# Antibody contacts on an Actinomycetes cysteine methyltransferase

The target, a cysteine methyltransferase from Actinomycetes (possibly a single domain of it): MFDAVERIPAGRVSTYGAVGRLVGVGPRRVARALSRGGAAVPWYRVVRADGTAAEPVRARQLELLAGEGVPVRGSRVDLAAVGWP

The starting antibody Fv: VH: EVQLQESGPSLVKPSQTLSLTCSVTGDSIKNHAWSWIRKFPGNKLEYMGYIDGRGSTNYHPSLKSRISITRDTSKNQYYLQLNSVTTEDTATYYCARAVVFYWGQGTSVTVSS VL: DIVLTQSPATLSVTPGDSVSLSCRASQSIRSNLHWYQQKSHESPRLLIKYASTLESGIPSRFSGSGSGTDFTLSINSVETEDFGMYFCQQNYTRLWTFGGGTKLEIK

The predicted pose of the binder on its target:
């Protein structure tokens, strides 16, 4: 799971569901793993399916994504533009 | 207004290491991803690699064995090392803020005996 | 590797003409295509990001369109300052690549 997140390029954004599909687990399990041990991987490149950041880290996550040129509208990532894979 | 300035030697001998510095002003390098790009004679552009705001790197596969991109956040600089250069490494080298590129001024490097 | 093929290699026009420059990707890159201008002895300048979004400060005579594999940069009524090289670039995959460029020159 962490290897899949590590492969997300700068400027691209995945979802918990999309990462989960790559590694064969559900989106909640992906979110739990990233919250516990994700500091060493680009955790901020993973968002909810609707493009929103997780509530506890929203401001920080959006700041990091904006710094990589990710388009954000109304606190939502434009997944049509930058969704990964 | 983020500004990028490349510095380093303009002439390097074959088999030596090319070392370049990118000095960044106007923002902290921890806030963005940063790249090195080169333009060969004949107008071909090549992405070489990036270093992201966490300090993690990604390199062009053809360069992976001899490239290193590092940074010094206290100096707000990031660096290119390219080992074992040949005349085919002669190019103009740019630093750039990634991933939609905002380019530095460029520095011309000739690899010659 | 994703190959970006730009055409034509050279485009000779008179100021006031409207032109279109093509960039074709070897596989779908959705809208992850960016356009740069490079004039003689200058660094490249971002014109269009994400296929169609005009960069702040770029004249509105520039526009971009396309998605998937076929992309177009359009210049409505070319001005003398527009002559130079134009490059497309994709960041869809981990290996970012550039097109070979189109030279826009005075006829």
């Amino acid at each position: 799971m962490f290897d899949a997140v590590e492969r997300i390029p700068a400027g691209r954004v995945s979802t918990y569901g999309a990462v989960g599909r790559l590694v064969g687990v559900g989106p909640r399990r992906v979110a739990r793993a990233l919250s516990r041990g994700g500091a060493a991987v680009p955790w901020y490149r993973v968002v909810r399916a609707d493009g929103t950041a997780a509530e506890p880290v929203r401001a920080r996550q959006l700041e990091l994504l904006a710094g990589e040129g990710v388009p954000v509208r109304g606190s939502r990532v434009d997944l049509a533009a930058v969704g990964w894979p | 207004e983020v500004q990028l300035q490349e510095s380093g030697p303009s002439l390097v001998k074959p088999s030596q290491t090319l070392s370049l510095t990118c000095s960044v002003t106007g923002d902290s390098i921890k806030n963005h991803a940063w790249s090195w790009i080169r333009k060969f004679p004949g107008n071909k552009l090549e992405y070489m690699g990036y270093i992201d705001g966490r300090g993690s790197t990604n390199y062009h596969p053809s360069l992976k064995s001899r490239i290193s991109i590092t940074r010094d956040t206290s100096k707000n600089q990031y660096y290119l090392q390219l080992n074992s250069v040949t005349t085919e490494d002669t190019a103009t080298y740019y630093c750039a803020r990634a991933v939609v590129f905002y380019w530095g001024q460029g520095t011309s490097v000739t690899v010659s005996s | 590797d994703i190959v970006l093929t730009q055409s034509p290699a050279t485009l000779s026009v008179t100021p006031g003409d409207s032109v279109s420059l093509s960039c074709r990707a070897s596989q779908s890159i959705r809208s992850n295509l960016h356009w740069y201008q490079q004039k003689s002895h200058e660094s490249p300048r971002l014109l269009i990001k994400y296929a169609s979004t005009l960069e702040s400060g770029i004249p509105s005579r520039f526009s971009g369109s396309g998605s998937g594999t076929d992309f177009t940069l359009s210049i409505n009524s070319v001005e003398t300052e527009d002559f130079g090289m134009y490059f497309c670039q994709q960041n869809y995959t981990r290996l970012w690549t550039f097109g070979g460029g189109t030279k826009l020159e005075i006829k």

The site took in target loops around Ala10, Arg12, Tyr44 and Arg45, the helix end at Gly67 and Glu68, and the C-terminal tail. All structures and binding effects here were computed, and none was tested experimentally.

Antibody residues are marked heavy or light and numbered sequentially along each chain; all others belong to the target. Each candidate was built on and compared with the parent, the best design up to that point.

## CDR-H2 and CDR-L1

The first candidate had valine in place of heavy Tyr50, tryptophan in place of heavy Arg54 and histidine in place of light Arg30. Its predicted engagement of the target waned sharply. The tyrosine had hydrogen-bonded to the backbone of Ala10, the heavy arginine to that of Ala40, and the light arginine to those of Gly83 and Pro85. No reliable pose emerged, and no single substitution could be blamed.

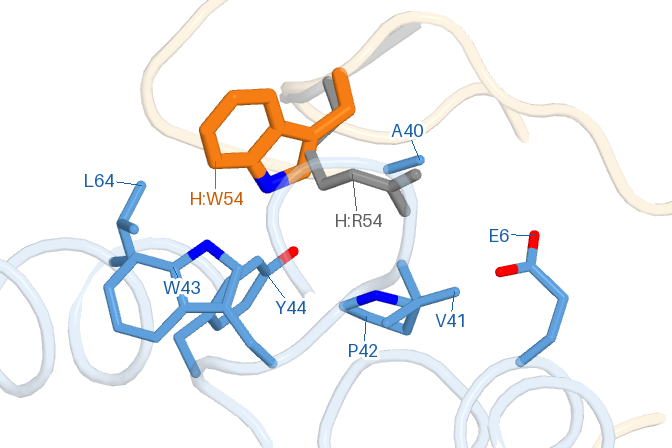
Tryptophan in place of heavy Arg54, overlaid on the parent's pose near Ala40, Pro42 and Tyr44, with the old side chain gray, the new one orange and target residues blue. These views use one predicted model apiece and draw its polar contacts as dashes; the text goes by what most predictions agree on, which may be fewer bonds.

With glutamate in place of light Arg30 alone, modeled association deteriorated severely. An acid might seem to suit nearby Arg12, but the complex could no longer be placed with confidence. Glutamate cannot donate hydrogen bonds to backbone carbonyls, so arginine's hold on Gly83 and Pro85 probably outweighed any repulsion from Arg12.

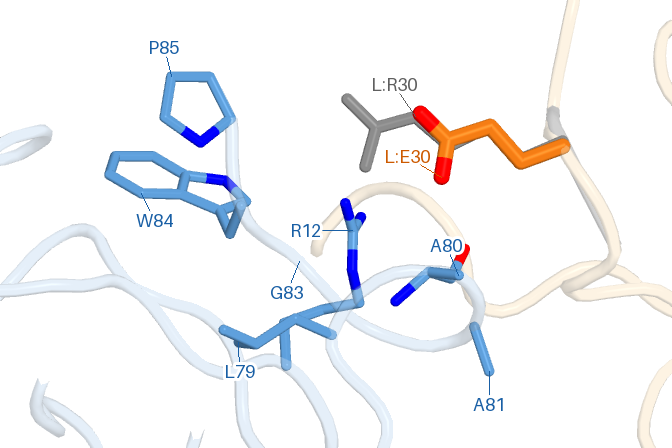
Glutamate in place of light Arg30, overlaid on the parent's pose near Arg12, Gly83 and Pro85.

## The heavy-chain loops facing Gly67 and Ala10

For arginine in place of both heavy Lys30 and heavy Asn31, the computed effect on binding was favorable. Position 30 had no consistent contact before or after, while position 31 went from grazing Gly67 to grazing Glu63 as well. Positive charge near that glutamate may have helped, though such faint contacts explained little. This candidate became the parent.

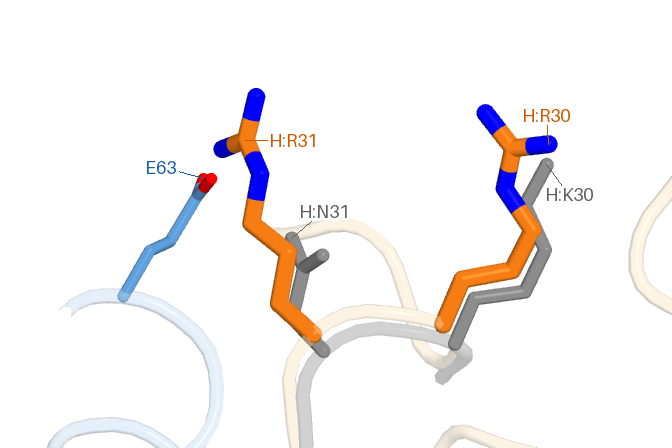
Arginine in place of heavy Lys30 and heavy Asn31, with Glu63.

Tryptophan in place of heavy Tyr50 made predicted engagement fall steeply, leaving no dependable pose. Tyrosine had rested against Ala10 and bonded to its backbone. The larger indole lacks that hydroxyl and may not have fitted the space.

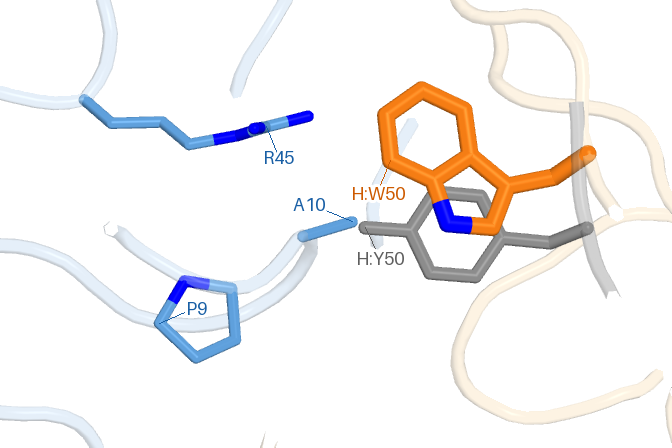
Tryptophan in place of heavy Tyr50, beside Pro9, Ala10 and Arg45.

With asparagine in place of heavy Ala98, modeled association improved. Alanine had only brushed Gly67 and Glu68, whereas asparagine lay against Gly67 and Gly69, whose lack of side chains allows a close approach.

The surroundings shifted too. Heavy Arg31 settled against Glu63, heavy Ala33 gained a main-chain hydrogen bond with Gly67, and heavy Tyr50 switched its hydrogen bond from Ala10 to Arg45. Heavy His32 lost its bond to Gly67, and heavy Asp52 its salt bridge with Arg45. The gain may have come from this wider rearrangement, and the asparagine was kept.

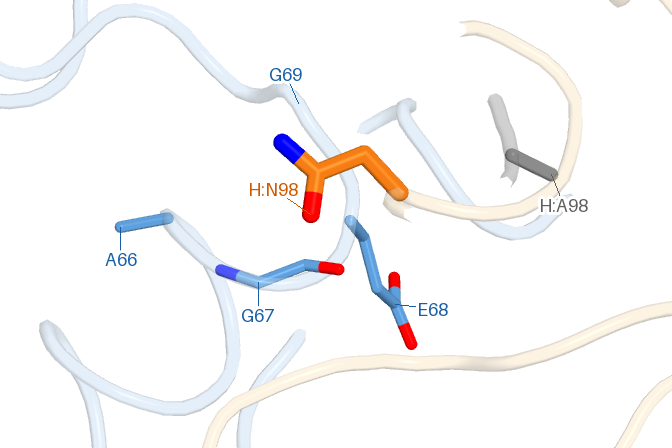
Asparagine in place of heavy Ala98, beside Gly67, Glu68 and Gly69.

The next candidate combined leucine in place of heavy Ala33, serine in place of heavy Trp34 and isoleucine in place of light Trp96. The predicted effect was strongly favorable. Leucine preserved the main-chain bond with Gly67 and added packing against Glu68, while heavy position 34 had no stable target contact in either form.

Isoleucine gave up the tryptophan's contact with Ala10, and light Asn91 gained a hydrogen bond to that residue's backbone, perhaps because room had opened. Heavy His32 lost contact with Gly67, and light Tyr50 lost a bond to the Gly11 backbone. The three substitutions could not be credited separately, and all passed into the new parent.

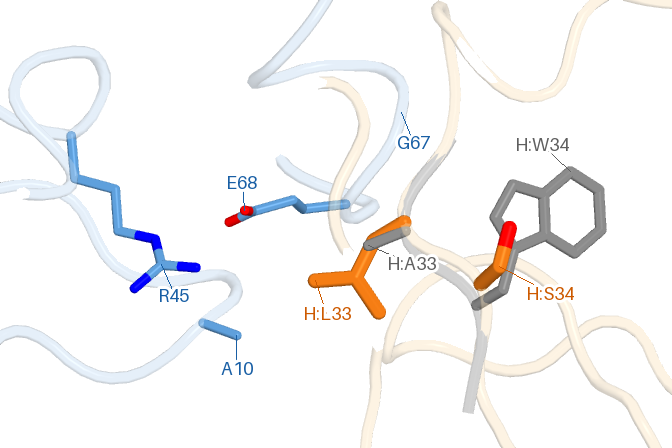
Leucine in place of heavy Ala33 and serine in place of heavy Trp34, with Ala10, Arg45, Gly67 and Glu68.

With lysine in place of heavy Val99, predicted engagement dropped sharply and the pose became uncertain. Valine had touched Ala10 while its main chain bonded to that of Glu68. A long, charged side chain probably fitted poorly between these segments, despite the nearby acid.

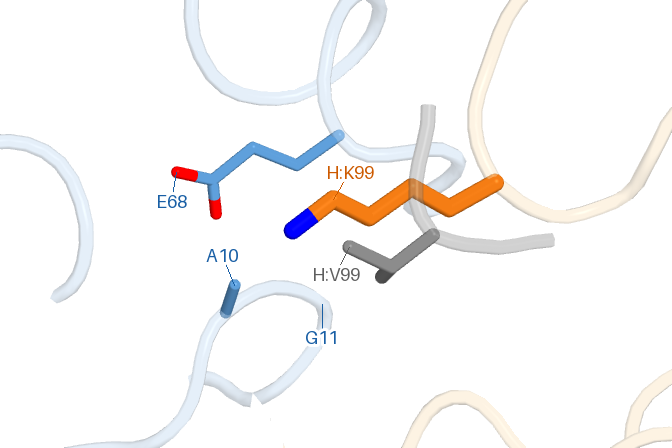
Lysine in place of heavy Val99, near Ala10, Gly11 and Glu68.

With phenylalanine in place of heavy Leu33 and alanine in place of heavy Gly53, modeled association deteriorated badly, with no trustworthy pose. Leucine had fitted against Glu68, and the glycine backbone had bonded to Arg60. Added bulk at either position could have disturbed these close approaches.

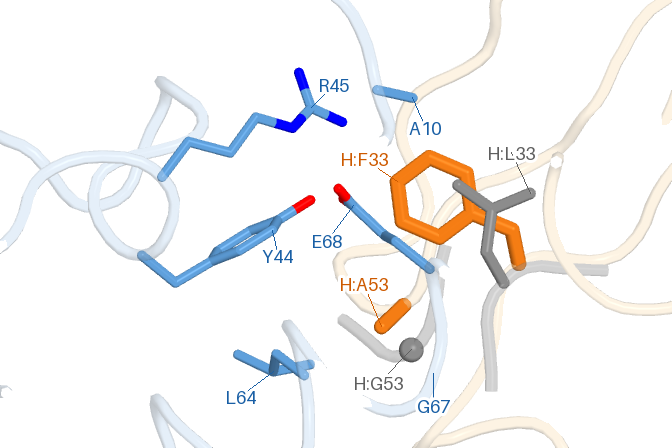
Phenylalanine in place of heavy Leu33 and alanine in place of heavy Gly53, near Tyr44, Arg45, Gly67 and Glu68.

Proline in place of heavy Leu33, lysine in place of heavy Tyr50 and glutamine in place of light Tyr50 together had a strongly unfavorable computed effect. No convincing pose remained, and each substitution was suspect. Proline lacks the backbone NH that may have bonded to Gly67, and lysine would bring positive charge toward Arg45. Glutamine removed a tyrosine that had covered Pro71 and Val82 and bonded to the Gly69 backbone.

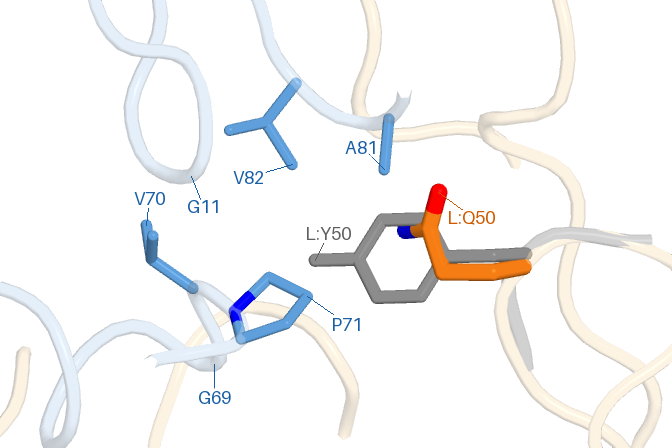
Glutamine in place of light Tyr50, overlaid on the parent's pose near Gly69, Pro71 and Val82.

With alanine back in place of heavy Asn98, predicted engagement persisted essentially unchanged. Asparagine had spanned Gly67, Glu68 and Gly69, while alanine met only Glu68. Its earlier advantage apparently depended on context, though the parent retained it.

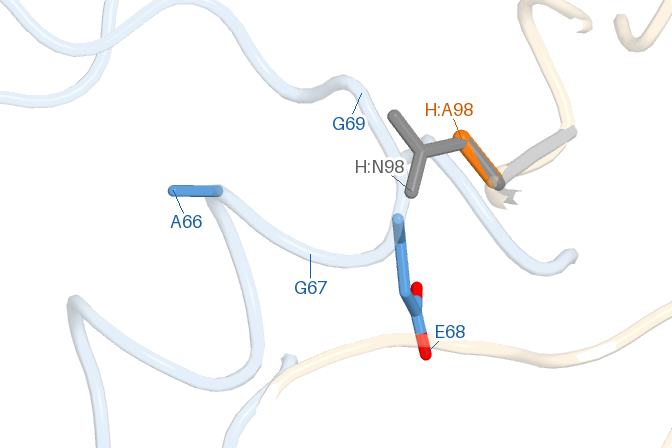
Alanine in place of heavy Asn98, beside Gly67, Glu68 and Gly69.

## Around Arg12 and Tyr44

With phenylalanine in place of light Tyr92, modeled association seemed to hold. Both rings lay against Arg12, and both residues bonded to it through their backbone, suggesting that the hydroxyl was dispensable. The parent kept tyrosine.

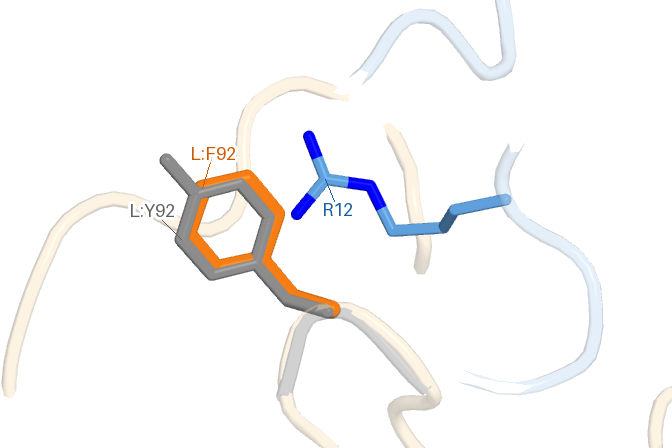
Phenylalanine in place of light Tyr92, beside Arg12.

For valine in place of heavy Arg54, the predicted effect was roughly neutral. Arginine had bonded to the backbones of Ala39 and Val41 and touched Tyr44 and Leu64, of which valine retained only Leu64. New packing of heavy Asp52 against Tyr44 and heavy His32 against Gly67 may have compensated. The substitution was not adopted.

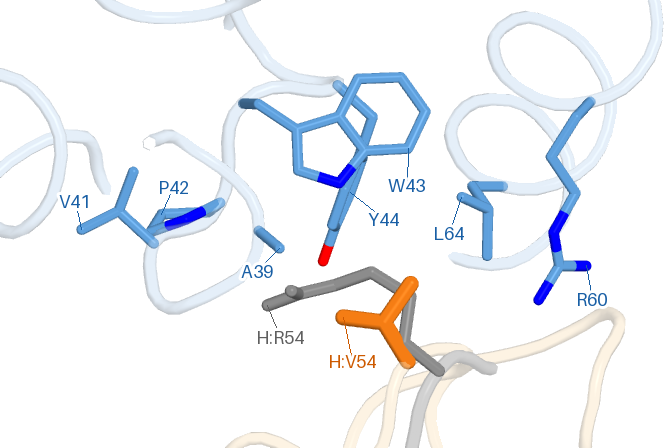
Valine in place of heavy Arg54, near Ala39, Val41, Tyr44 and Leu64.

Valine in place of heavy Asp52 with leucine in place of light Arg30 greatly weakened predicted engagement, and no pose could be trusted. These nonpolar residues removed like-charge pairings with Glu68 and Arg12, respectively. However, they could not replace aspartate's hydrogen bond to Tyr44 or arginine's bonds to the tail, a loss that probably mattered more.

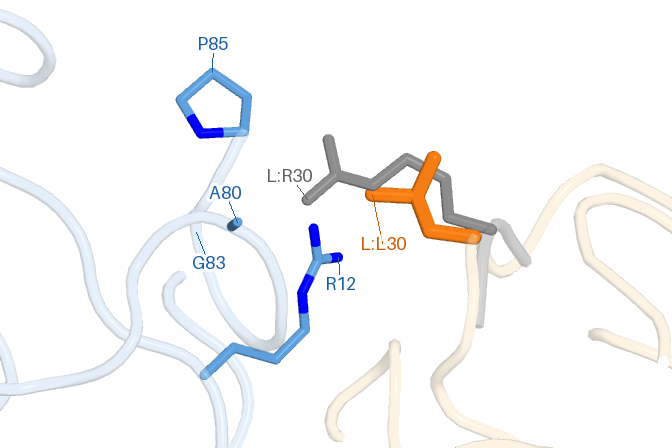
Leucine in place of light Arg30, overlaid on the parent's pose near Arg12, Gly83 and Pro85.

## Glu63, the Ala10 loop and Arg45

With glutamate in place of heavy Arg30, glutamine in place of heavy Arg31 and serine in place of heavy Asn98, modeled association deteriorated greatly. Glutamate kept the backbone bond to Arg60 and removed a like-charge pairing, while serine traded packing for hydrogen bonds to the Glu68 and Gly69 backbones. Glutamine still touched Glu63, but a neutral hydrogen bond replaced the salt bridge. That was a plausible cost, although the contacts hardly explained so large a drop.

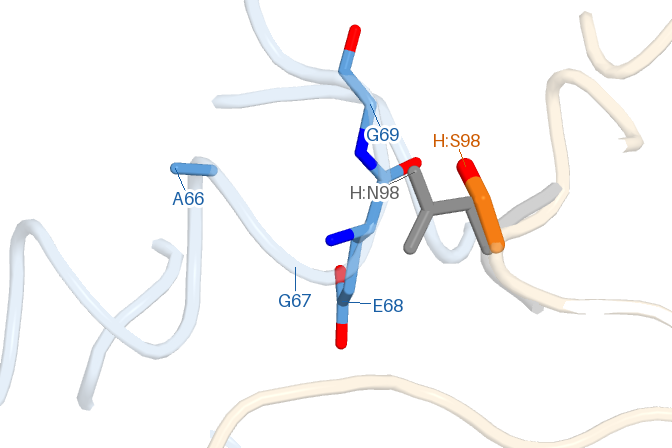
Serine in place of heavy Asn98, beside Gly67, Glu68 and Gly69.

The computed effect of phenylalanine in place of heavy Val99 with glutamate in place of light Asn32 was strongly unfavorable, and the pose was unresolved. The asparagine had only skimmed Arg12 and Ala81. Like lysine earlier, phenylalanine may have been too large beside Ala10, but the glutamate could also have contributed.

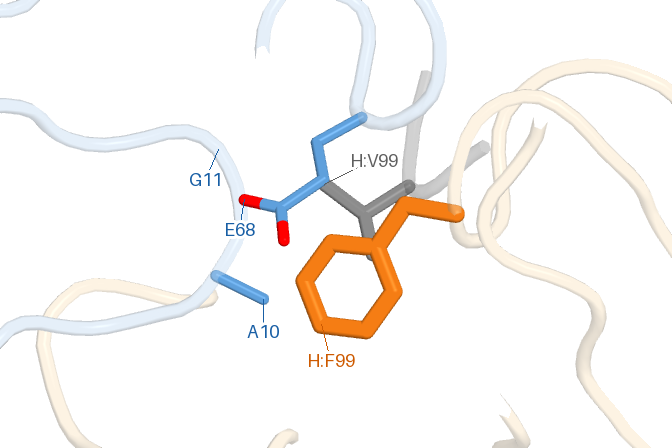
Phenylalanine in place of heavy Val99, near Ala10, Gly11 and Glu68.

With aspartate in place of light Asn32 and isoleucine in place of light Tyr92, predicted engagement waned markedly. Aspartate gained packing and a salt bridge with Arg12. Isoleucine lost tyrosine's packing and backbone bond there, only grazing Pro9, Arg12 and Trp84. Since phenylalanine had been tolerated, losing the ring was a likely cause, though a penalty from aspartate could not be excluded.

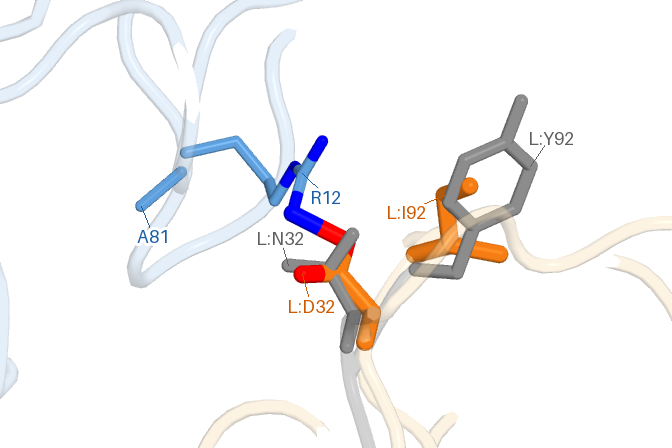
Isoleucine in place of light Tyr92 and aspartate in place of light Asn32, with Arg12 and Ala81.

With arginine in place of heavy Tyr50 and alanine in place of light Thr93, modeled association deteriorated. Light position 93 just brushed Pro9 either way. Arginine lost tyrosine's contact with Ala10 and its bond to Arg45, setting positive charge beside Arg45 instead, which made it the likelier cause.

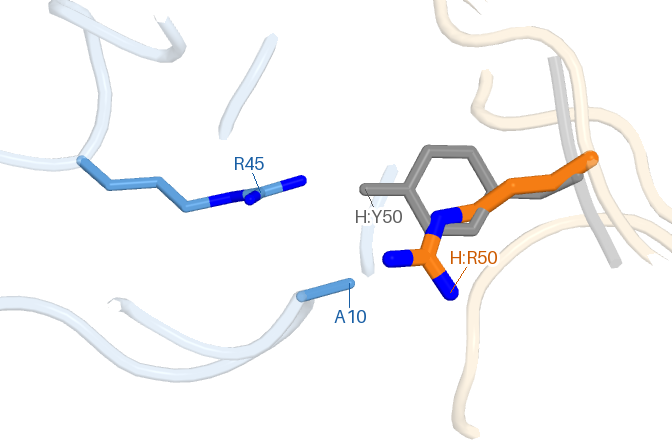
Arginine in place of heavy Tyr50, near Ala10 and Arg45.

## The complete interface

The best design carried heavy Arg30, Arg31, Leu33, Ser34 and Asn98, plus light Ile96. It had a confidently modeled interface and was predicted to bind far better than the starting antibody.

Its sequence: VH: EVQLQESGPSLVKPSQTLSLTCSVTGDSIRRHLSSWIRKFPGNKLEYMGYIDGRGSTNYHPSLKSRISITRDTSKNQYYLQLNSVTTEDTATYYCARNVVFYWGQGTSVTVSS VL: DIVLTQSPATLSVTPGDSVSLSCRASQSIRSNLHWYQQKSHESPRLLIKYASTLESGIPSRFSGSGSGTDFTLSINSVETEDFGMYFCQQNYTRLITFGGGTKLEIK

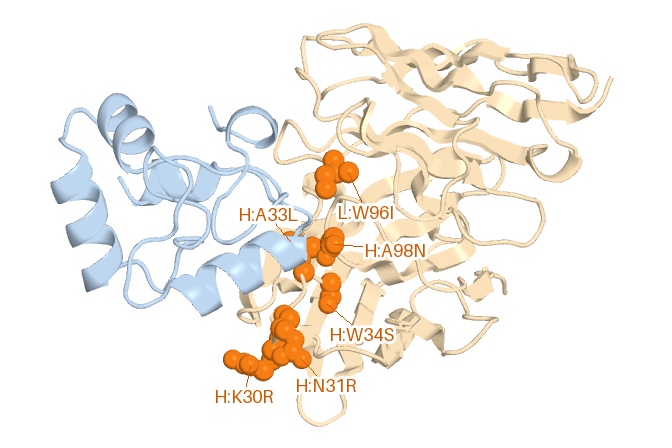
The final complex, with the target pale blue, the antibody pale orange and side chains that differ from the start as orange spheres.

The predictions favored compact residues at the center: valine at heavy 99 against Ala10 and, as part of a combined change, leucine at heavy 33 against Glu68, both bonding through their main chains. They favored tyrosine at heavy 50 between Ala10 and Arg45, an aromatic ring at light 92 against Arg12, and arginine at light 30 reaching the tail's backbone. Arginine at heavy 31 facing Glu63, aspartate at heavy 52, glycine at heavy 53 and tyrosine at light 50 also looked worth keeping, though none was varied alone.

Heavy 54 tolerated valine, and heavy 98 eventually tolerated alanine. The predictions argued against extra bulk near Ala10, positive charge beside Arg45, and giving up backbone hydrogen bonds merely to improve charge pairing.